# Fitting an antibody to NF-Y subunit B-3

A lone tryptophan marks our site on nuclear transcription factor Y subunit B-3 from Nicotiana, a mostly helical surface that it shares with phenylalanines and acidic residues. What should an antibody Fv offer such a surface?

Target: MADSDNESGGHNAGNEGSTREQDRFLPIANVSRIMKKALPANAKISKDAKETVQECVSEFISFITGEASDKCQREKRKTINGDDLLWAMTTLGFEEYVEPLKIYLAKYREMEG

Starting design: VH: QVQLQQSGAELVRPGTSVKISCKASGYEFRYLRLGWVKQRPGHGLEWIGDIIIPFGITNYNEKFKGKATLTADTSSSTAYMQLSSLTSEDSAVYFCATIRQDVFYWGQGTTLTVSS VL: DIQMTQSSSSFSVSLGDRTTITCKASEDISNFLAWFQQKPGNAPRLLISGASTLQTGVPSRFSGSGSGKDYTLSITSLQTEDVATYYCQQYYGKSWTFGGGTKLEIK

This is the structural model for those sequences.
């Protein structure tokens, strides 16, 4: 009976309502949907696990993007690009993610031209 | 801009522990990476370790594992370094520091004297 | 951890002269390199970050250069207030390692 909290209503995470401490967190339903793709069909995900992943991923996005955004502002640019994000990861102690993501960034740019 | 205010000087006996604090202001504390640096008289600057505040992830210089313990309290915007089993070699000035936008911000330093 | 080596522990230099301080990393640090000035009793003062970006309020006689593993701090037209110890520091990734320092003295 724990399935009622995993529906699609969480896709609309826009800035629609009042500000809350949890406004920086991804909708739990979106997190749960992604997590379920990695599990057998009959597996369940505990509430604690969903919330832990939600918080970790949301905080990571905010942490990296905040540093990259501040770098952009110093360089008088309005748009964060992939290189800004990779730079932020290096300076913030997440350098092990940089090389795999460089590969993705290069392929993305080949498609953008 | 980020400002870092450290606790005052400490005079302690060998074999005891001490906890040095570093209070941050001027930026959201939760989104800081805050490091600690040791400087003994006649020696250079030595990185002790740091804490990635939003996750509580700590990185230590191997030399200081077992000596230093880094923690943070987001409710008070304060980071702490505890030094254990103090010896005269722990007598030094200790700085906290953080990096934002390729700029390092330093605390004023805390002098620790371990008197035998 | 990435090790940082400064080539000299001290220099004796005349006022008005140019001097350089070099710093070598054990691994490529991709310009994640800072230079600090420190005078006795004070916290380090950031001079240059990103290998070459001069910080606000730092005189233009200071400059940084280099890439990969090899970096240089240059001081032109040396002044009396430049008497200090200078440190390089890498901040690539999970560690913040410092060079051993170079004490600059006026002869």
């Amino acid at each position: 009976m724990a399935d009622s909290d995993n529906e699609s209503g969480g896709h609309n995470a826009g800035n629609e309502g009042s500000t809350r401490e949890q406004d920086r967190f991804l909708p739990i339903a979106n997190v749960s949907r992604i997590m379920k793709k990695a599990l057998p069909a009959n597996a369940k995900i505990s509430k604690d696990a969903k919330e832990t992943v939600q918080e970790c991923v949301s905080e990571f996005i905010s942490f990296i993007t905040g540093e990259a955004s501040d770098k952009c502002q110093r360089e008088k640019r309005k748009t964060i690009n992939g290189d800004d994000l990779l730079w932020a990861m290096t300076t913030l102690g997440f350098e092990e993610y940089v090389e795999p993501l460089k590969i993705y960034l290069a392929k993305y740019r080949e498609m953008e031209g | 801009q980020v400002q870092l205010q450290q606790s005052g000087a400490e005079l302690v006996r060998p074999g005891t522990s001490v906890k040095i604090s570093c209070k941050a202001s001027g930026y959201e504390f939760r989104y800081l990476r805050l490091g600690w640096v040791k400087q003994r008289p006649g020696h250079g600057l030595e990185w002790i370790g740091d804490i990635i505040i939003p996750f509580g992830i700590t990185n230590y210089n191997e030399k200081f594992k077992g000596k230093a313990t880094l923690t943070a309290d987001t409710s008070s915007s304060t980071a702490y370094m505890q030094l254990s089993s103090l010896t005269s070699e722990d007598s030094a000035v200790y700085f906290c520091a953080t990096i934002r936008q390729d700029v390092f911000y330093w605390g004023q330093g805390t002098t620790l004297t371990v008197s035998s | 951890d990435i090790q940082m080596t400064q080539s000299s522990s001290s220099f004796s230099v005349s006022l008005g002269d140019r001097t350089t301080i070099t710093c070598k990393a054990s691994e490529d640090i991709s310009n994640f390199l800072a230079w600090f000035q420190q005078k006795p009793g004070n916290a380090p003062r950031l001079l240059i970050s990103g290998a070459s970006t001069l910080q606000t309020g730092v005189p233009s006689r200071f400059s940084g250069s280099g890439s990969g593993k090899d970096y240089t701090l240059s001081i032109t037209s040396l002044q009396t207030e430049d008497v200090a110890t200078y440190y390089c520091q890498q901040y690539y990734g999970k560690s913040w390692t410092f060079g051993g320092g170079t004490k600059l003295e006026i002869k």

All structures and binding outcomes here are computed, and none has been tested at the bench. HC and LC mark the binder's heavy and light chains, and residues without either label belong to the target. Numbering runs sequentially along each chain. Each mutant is built from the best design so far, the parent, and compared with it.

## Mutant 1

Problem: Does the LC Y91T mutant hold the target more tightly in the model?

Solution: Seemingly not; its predicted grip loosens sharply. LC Tyr91 in CDR-L3 only grazes Thr90 and Thr91, yet with threonine the binder cannot be placed reliably. Such faint contacts do not explain the loss; perhaps the ring supports neighboring loops. We keep the tyrosine.

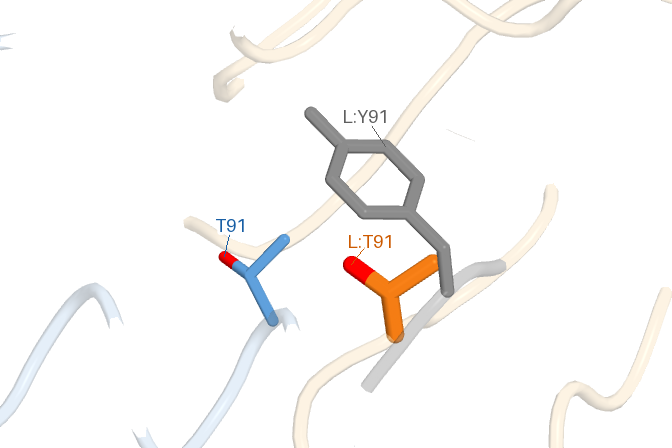
LC Y91T beside target Thr91, with the old side chain gray, the new one orange and the target blue. Here and below, any dashes link polar atoms that lie close in one sampled model; the description keeps to bonds found in a majority of the models.

## Mutant 2

Problem: Should we expect the target to be bound less tightly after HC Y31R?

Solution: No, more tightly, by prediction. HC Tyr31 in CDR-H1 hydrogen-bonds to Glu59 and rests against Ser62 and Phe63. Arginine trades these for a salt bridge with Asp70 and a hydrogen bond to the Gly66 backbone. HC Tyr27 also gains hydrogen bonding to Asp70, and HC Gln101 to Glu67. A positive charge plausibly suits this acidic stretch. This mutant becomes the parent.

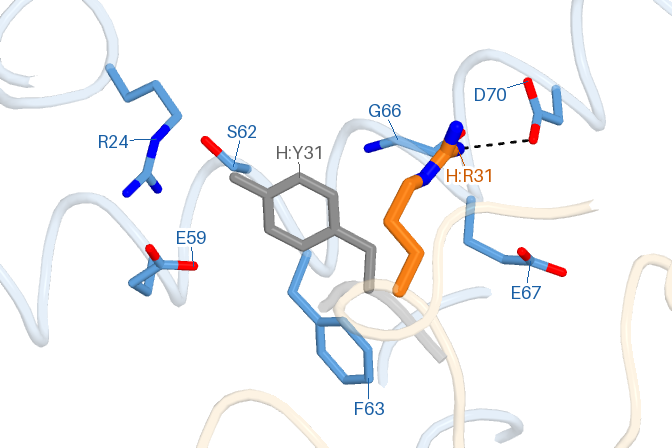
HC Y31R with target Glu59, Phe63, Gly66 and Asp70.

## Mutant 3

Problem: Does the mutant with HC R31F and HC F55I bind more tightly than the parent in the model?

Solution: No, less tightly, as modeled. HC Phe31 cannot form the Asp70 salt bridge and merely brushes the helix. In CDR-H2, HC Ile55 keeps the old ring's contacts with Glu59, Phe60 and Phe94, gaining Cys56 but losing Phe63. Either substitution could be responsible, and neither is kept.

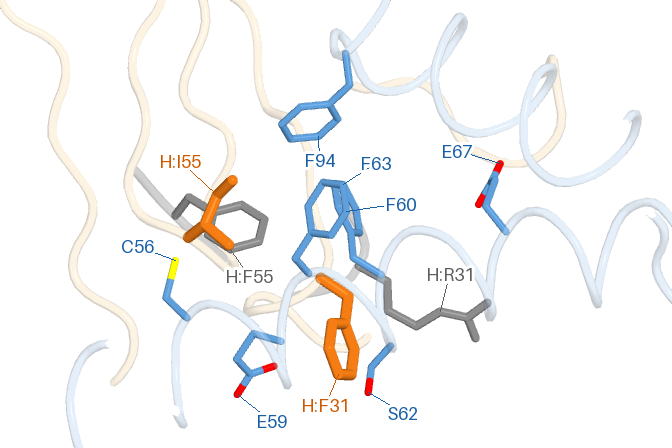
HC R31F and HC F55I with target Cys56, Glu59, Phe60, Phe63 and Phe94.

## Mutant 4

Problem: Is HC R33G with LC Y92D a predicted improvement over the parent?

Solution: No, it is a large step backward in predicted binding. HC Arg33 hydrogen-bonds to the Thr91 backbone and leans on Leu92, while LC Tyr92 lies against Thr90 and Glu95. The mutant has no trustworthy bound structure. Glycine removes a side chain and aspartate may repel Glu95, but we cannot separate their effects. The parent stays.

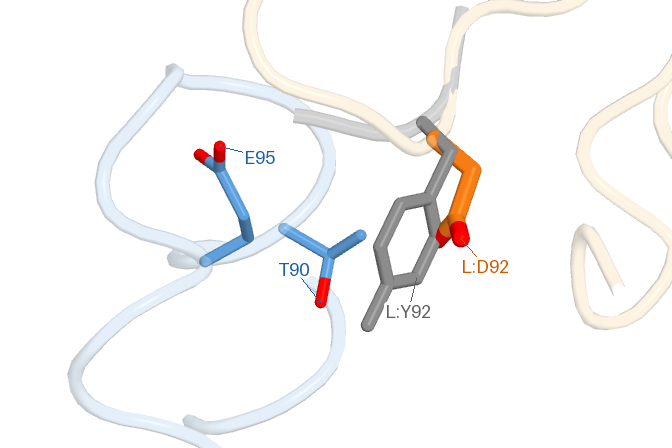
LC Y92D, overlaid on the parent's pose, near target Thr90 and Glu95.

## Mutant 5

Problem: Does HC F55R hurt predicted binding?

Solution: Yes, it hurts badly, and the model finds no convincing placement. HC Phe55 nestles among Phe60, Phe63 and Phe94. Although Glu59 is nearby, burying a charge among those rings probably costs too much. We discard the substitution.

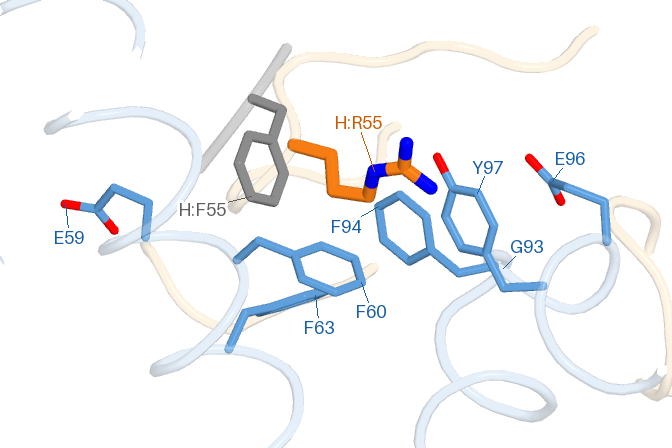
HC F55R, overlaid on the parent's pose, among target Glu59, Phe60, Phe63 and Phe94.

## Mutant 6

Problem: Does the HC R31S mutant hold on more tightly in the model?

Solution: Seemingly not; its computed grip loosens. Short, neutral serine gives up arginine's bonds to Gly66 and Asp70 and only skims Phe63. HC Gln101 also loses some hydrogen bonding to Glu67 and Lys71. Reach and charge appear useful here, so arginine stays.

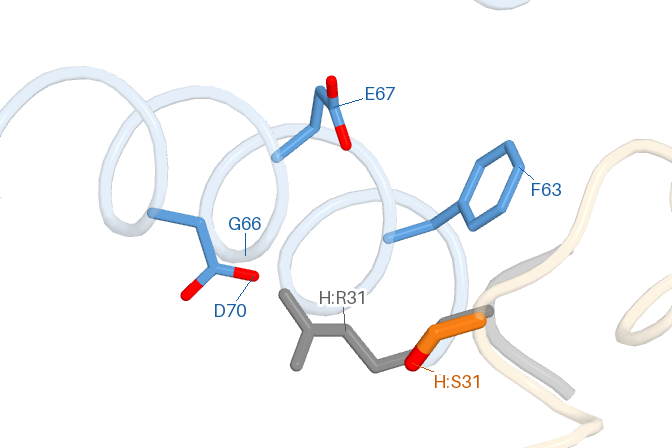
HC R31S with target Phe63, Gly66, Glu67 and Asp70.

## Mutant 7

Problem: Do we predict the target to be bound less tightly after HC V103I and LC Y92R?

Solution: No, the prediction is tighter binding. Neither residue at HC 103 in CDR-H3 touches the target steadily. LC Arg92 keeps tyrosine's contact with Thr90 but drops Glu95. Elsewhere, HC Arg33 and HC Ile52 gain packing against target Gly93, and LC Phe32 against Thr91, while LC Gly93 loses its backbone hydrogen bond to Thr90. The interface may be settling differently, though neither substitution can take sole credit. Both enter the parent.

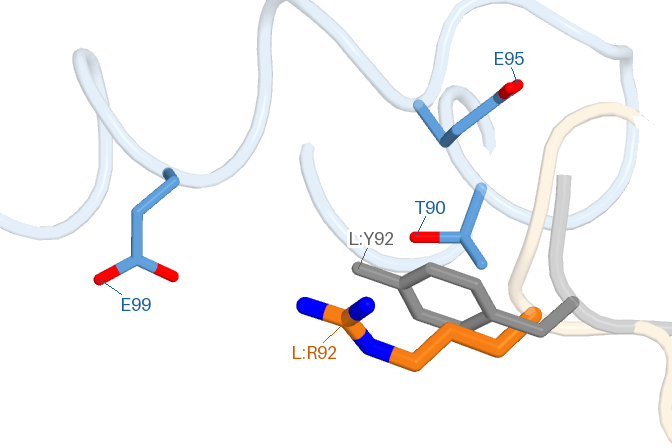
LC Y92R near target Thr90, Glu95 and Glu99.

## Mutant 8

Problem: With HC Y27R and HC Q101V, is the mutant modeled to bind more tightly than the parent?

Solution: No, about as tightly, by prediction. Arginine at HC 27 loses tyrosine's hydrogen bond to Asp70. Valine at HC 101 in CDR-H3 lacks glutamine's side-chain hydrogen bonds, but its backbone bonds to Glu67 and Arg74, and it fits against Asp70, Lys71, Arg74 and Trp87. Packing may offset the polar losses. The parent is unchanged.

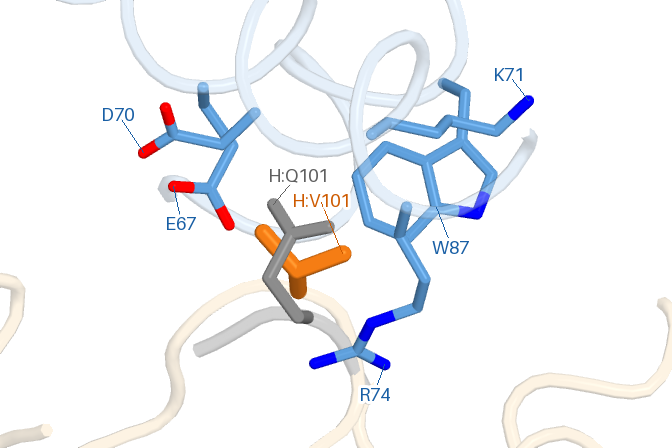
HC Q101V with target Glu67, Asp70, Lys71, Arg74 and Trp87.

## Mutant 9

Problem: Is HC R31S with HC I52V an improvement in computed binding?

Solution: No, it is a large predicted setback. Serine again forfeits the bonds to Gly66 and Asp70. In CDR-H2, the smaller HC Val52 still meets Phe63 and Phe94 but no longer reaches target Gly93. Serine alone costs less in an earlier parent, which suggests that trimming the isoleucine adds harm. We keep neither.

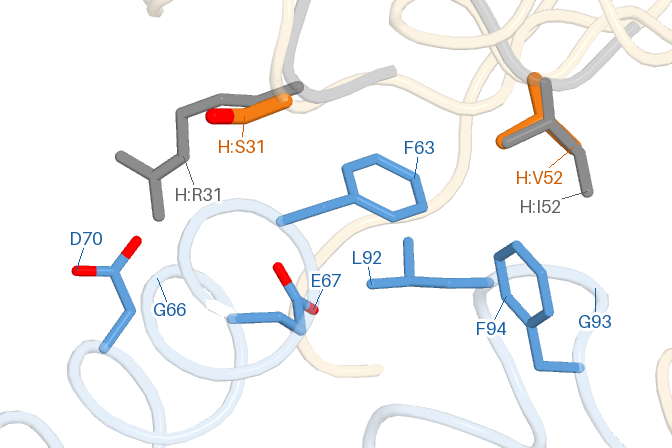
HC R31S and HC I52V with target Phe63, Gly66, Asp70, Gly93 and Phe94.

## Mutant 10

Problem: Does HC Q101V alone hurt modeled binding?

Solution: No, predicted binding is essentially unchanged. Glutamine's side-chain hydrogen bonds disappear, while valine presses against Asp70, Lys71 and Arg74 and bonds through its backbone to Glu67 and Arg74. The amide seems dispensable when another side chain fills the space. With nothing gained, glutamine stays.

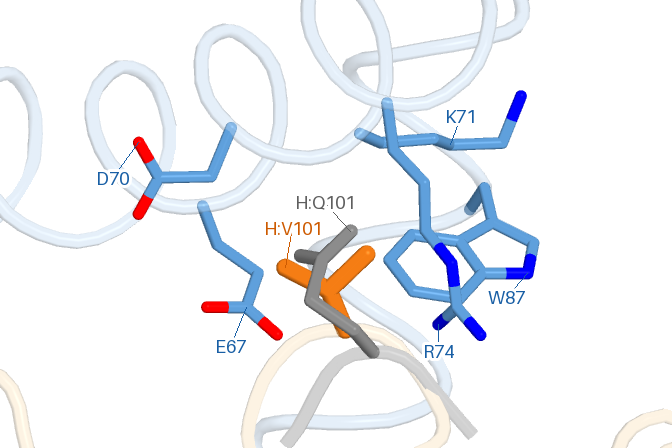
HC Q101V among target Glu67, Asp70, Lys71, Arg74 and Trp87.

## Mutant 11

Problem: Does the mutant with HC F55M and LC G93A hold on more tightly in the model?

Solution: Seemingly yes; its predicted grip tightens. HC Met55 loses contact with Glu59 but keeps Phe60, Phe63 and Phe94, whose rings may suit a flexible hydrophobic chain. LC Ala93, like the glycine before it, hardly meets Glu95, but neighboring LC Lys94 gains a salt bridge to that glutamate. Either substitution could supply the benefit, and both enter the parent.

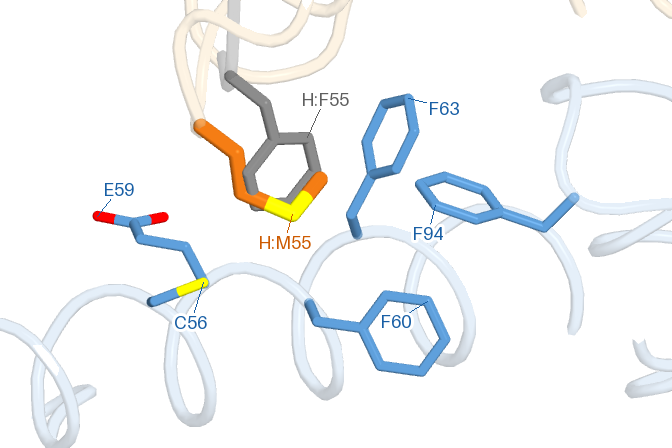
HC F55M with target Cys56, Glu59, Phe60, Phe63 and Phe94.

## Mutant 12

Problem: Should we expect the target to be bound less tightly after HC R31W and LC K94Y?

Solution: Yes, less tightly, as computed. LC Tyr94 lies against Glu95 and Glu96 but cannot replace lysine's salt bridges to them. HC Arg31, which in this parent only grazes Phe63 and Gly66, gives way to a tryptophan resting on Ser62 and Phe63. Lost charge pairing is a likely cause, though it is not isolated. We keep the parent.

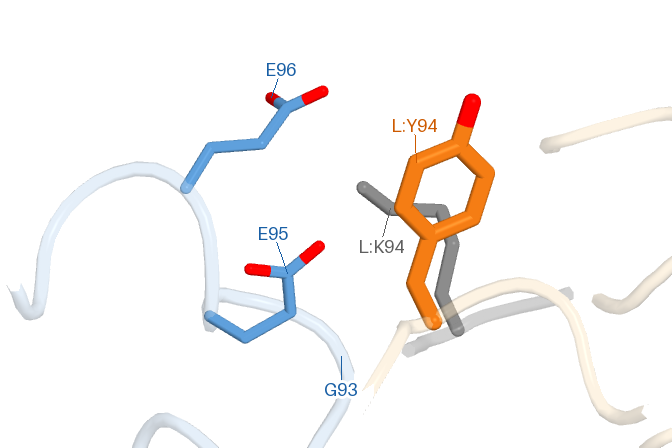
LC K94Y with target Gly93, Glu95 and Glu96.

## Mutant 13

Problem: With HC R100S and LC R92Y, is the mutant predicted to bind more tightly than the parent?

Solution: No, less tightly in the model. HC Arg100 in CDR-H3 forms salt bridges with Glu67 and Asp70, whereas serine scarcely reaches Glu67. The restored LC Tyr92 settles against Thr90, which arginine now only brushes. The lost bridges probably matter, but the reversion may contribute too. Neither is kept.

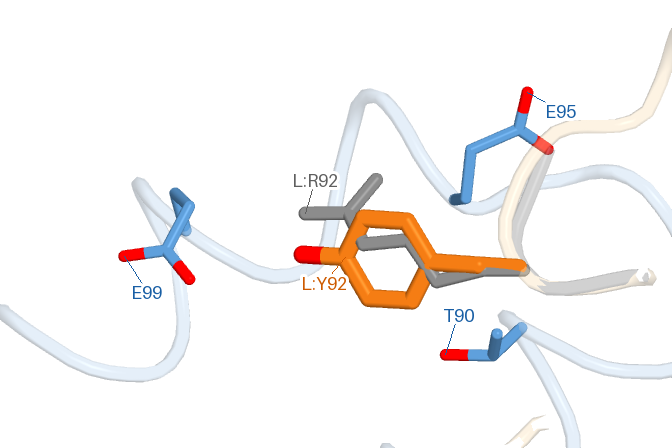
LC R92Y near target Thr90, Glu95 and Glu99.

## Mutant 14

Problem: Is HC Q101G a predicted improvement over the parent?

Solution: No, computed binding takes a step backward. Glycine retains the backbone hydrogen bond to Glu67 but loses glutamine's other bonds and its packing along Glu67, Asp70 and Lys71. Recall that valine is tolerated: this position seems to need some bulk, or a less flexible backbone than glycine gives. Glutamine remains.

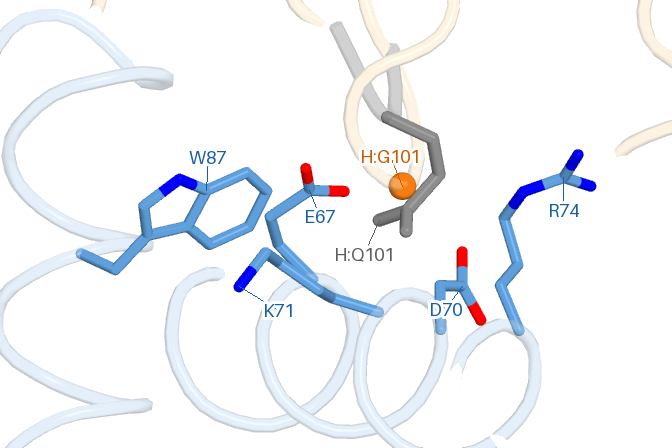
HC Q101G with target Glu67, Asp70, Lys71 and Arg74.

## Mutant 15

Problem: Does HC R33K hurt computed binding?

Solution: No, the prediction is essentially unchanged. Lysine reproduces arginine's hydrogen bond to the Thr91 backbone and its contact with Leu92. Either long hydrogen-bond donor appears to serve at this CDR-H1 position, and the parent keeps arginine.

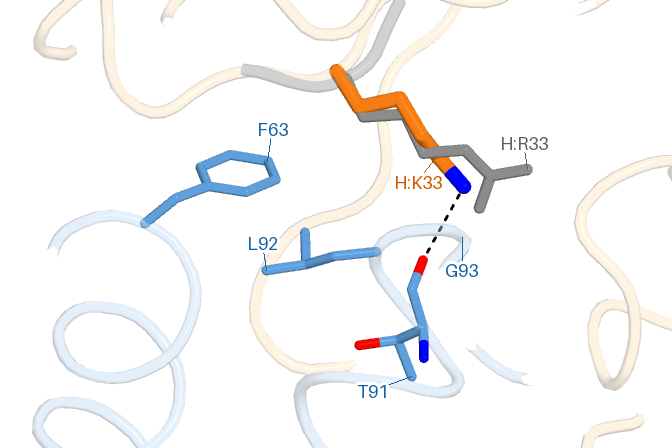
HC R33K with target Phe63, Thr91, Leu92 and Gly93.

## Mutant 16

Problem: Does the mutant with HC P54I and HC D102E hold the target more tightly in the model?

Solution: Seemingly not; its predicted grip loosens. HC Ile54 meets Glu59 and Phe63 as proline does, and HC Glu102 meets Trp87 as aspartate does. However, HC Met55 slips off Phe63 and LC Tyr91 off Thr91. The larger side chains may disturb their neighbors, or CDR-H2 may miss proline's rigidity. The parent stands.

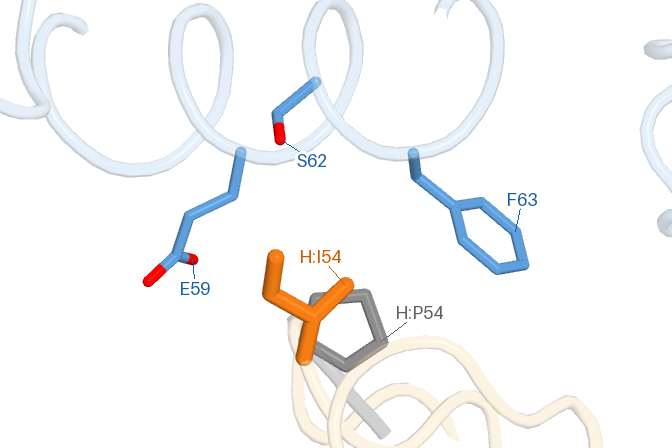
HC P54I with target Glu59, Ser62 and Phe63.

## Mutant 17

Problem: Is the HC R30K mutant expected to bind more tightly than the parent?

Solution: No, about as tightly, by prediction. Lysine preserves the salt bridge from CDR-H1 to Glu59 and avoids arginine's close approach to the like-charged Arg24. That repulsion is apparently minor, and HC Arg30 stays.

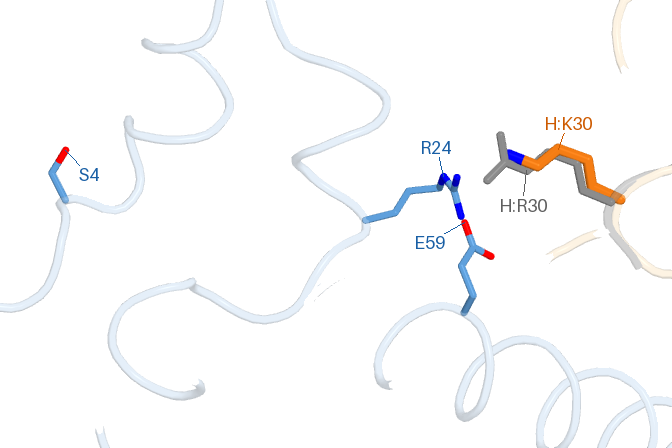
HC R30K with target Ser4, Arg24 and Glu59.

## Mutant 18

Problem: Do HC I52T and LC F32D together give tighter modeled binding than the parent has?

Solution: No, predicted binding is far weaker, and no dependable bound arrangement emerges. HC Ile52 sits against Phe63 and Phe94, while LC Phe32 in CDR-L1 covers Trp87, Thr90 and Thr91. Smaller, polar replacements probably spoil this packing, although we cannot divide the blame. Neither is kept.

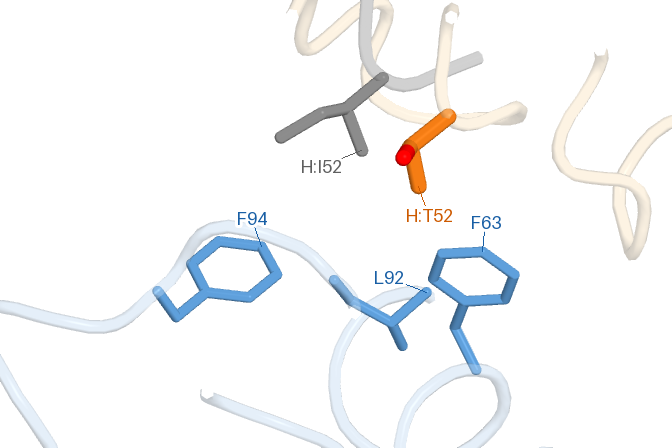
HC I52T with target Phe63, Leu92 and Phe94.

## What does this target want?

The best design is mutant 11, which carries HC Y31R, HC F55M, HC V103I, LC Y92R and LC G93A. It is predicted to bind far better than the starting design, with moderate confidence in the modeled interface.

Final design: VH: QVQLQQSGAELVRPGTSVKISCKASGYEFRRLRLGWVKQRPGHGLEWIGDIIIPMGITNYNEKFKGKATLTADTSSSTAYMQLSSLTSEDSAVYFCATIRQDIFYWGQGTTLTVSS VL: DIQMTQSSSSFSVSLGDRTTITCKASEDISNFLAWFQQKPGNAPRLLISGASTLQTGVPSRFSGSGSGKDYTLSITSLQTEDVATYYCQQYRAKSWTFGGGTKLEIK

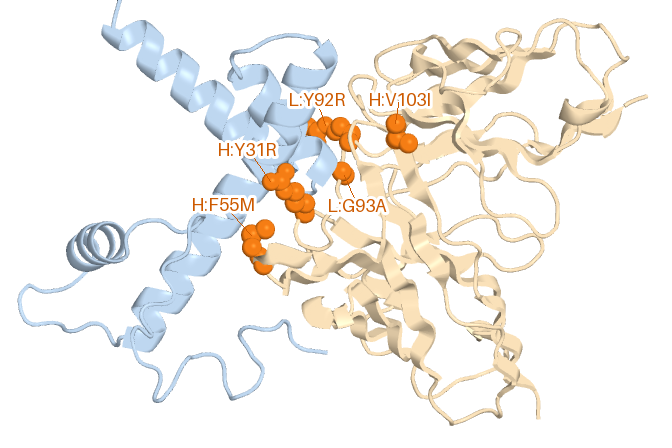
The final complex, with the target pale blue, the binder pale orange and the side chains that differ from the start as orange spheres.

The predictions favor hydrophobic side chains over Phe60, Phe63 and Phe94, supplied by HC Ile52, HC Pro54, HC Met55 and HC Ile57. The site's tryptophan, Trp87, is met by the ring of LC Phe32 and by HC Asp102.

Around that packing, they favor positive charges facing the target's acids: HC Arg100 at Glu67 and Asp70, LC Lys94 at Glu95 and Glu96, and arginine or lysine at HC 30 for Glu59. Either basic residue also serves at HC 33, bonding to the Thr91 backbone. Arginine fares best among the residues tried at HC 31, although its Asp70 bridge is absent from the final model. HC 101 accepts glutamine or valine.

The clearest predicted liabilities are arginine at HC 55, threonine at LC 91, serine at HC 31 and glycine at HC 101. Paired substitutions also caution against removing salt bridges or making hydrophobic contacts polar. Overall, the models favor a binder that keeps the aromatic patch covered with nonpolar side chains and reaches the surrounding acids with long, basic ones.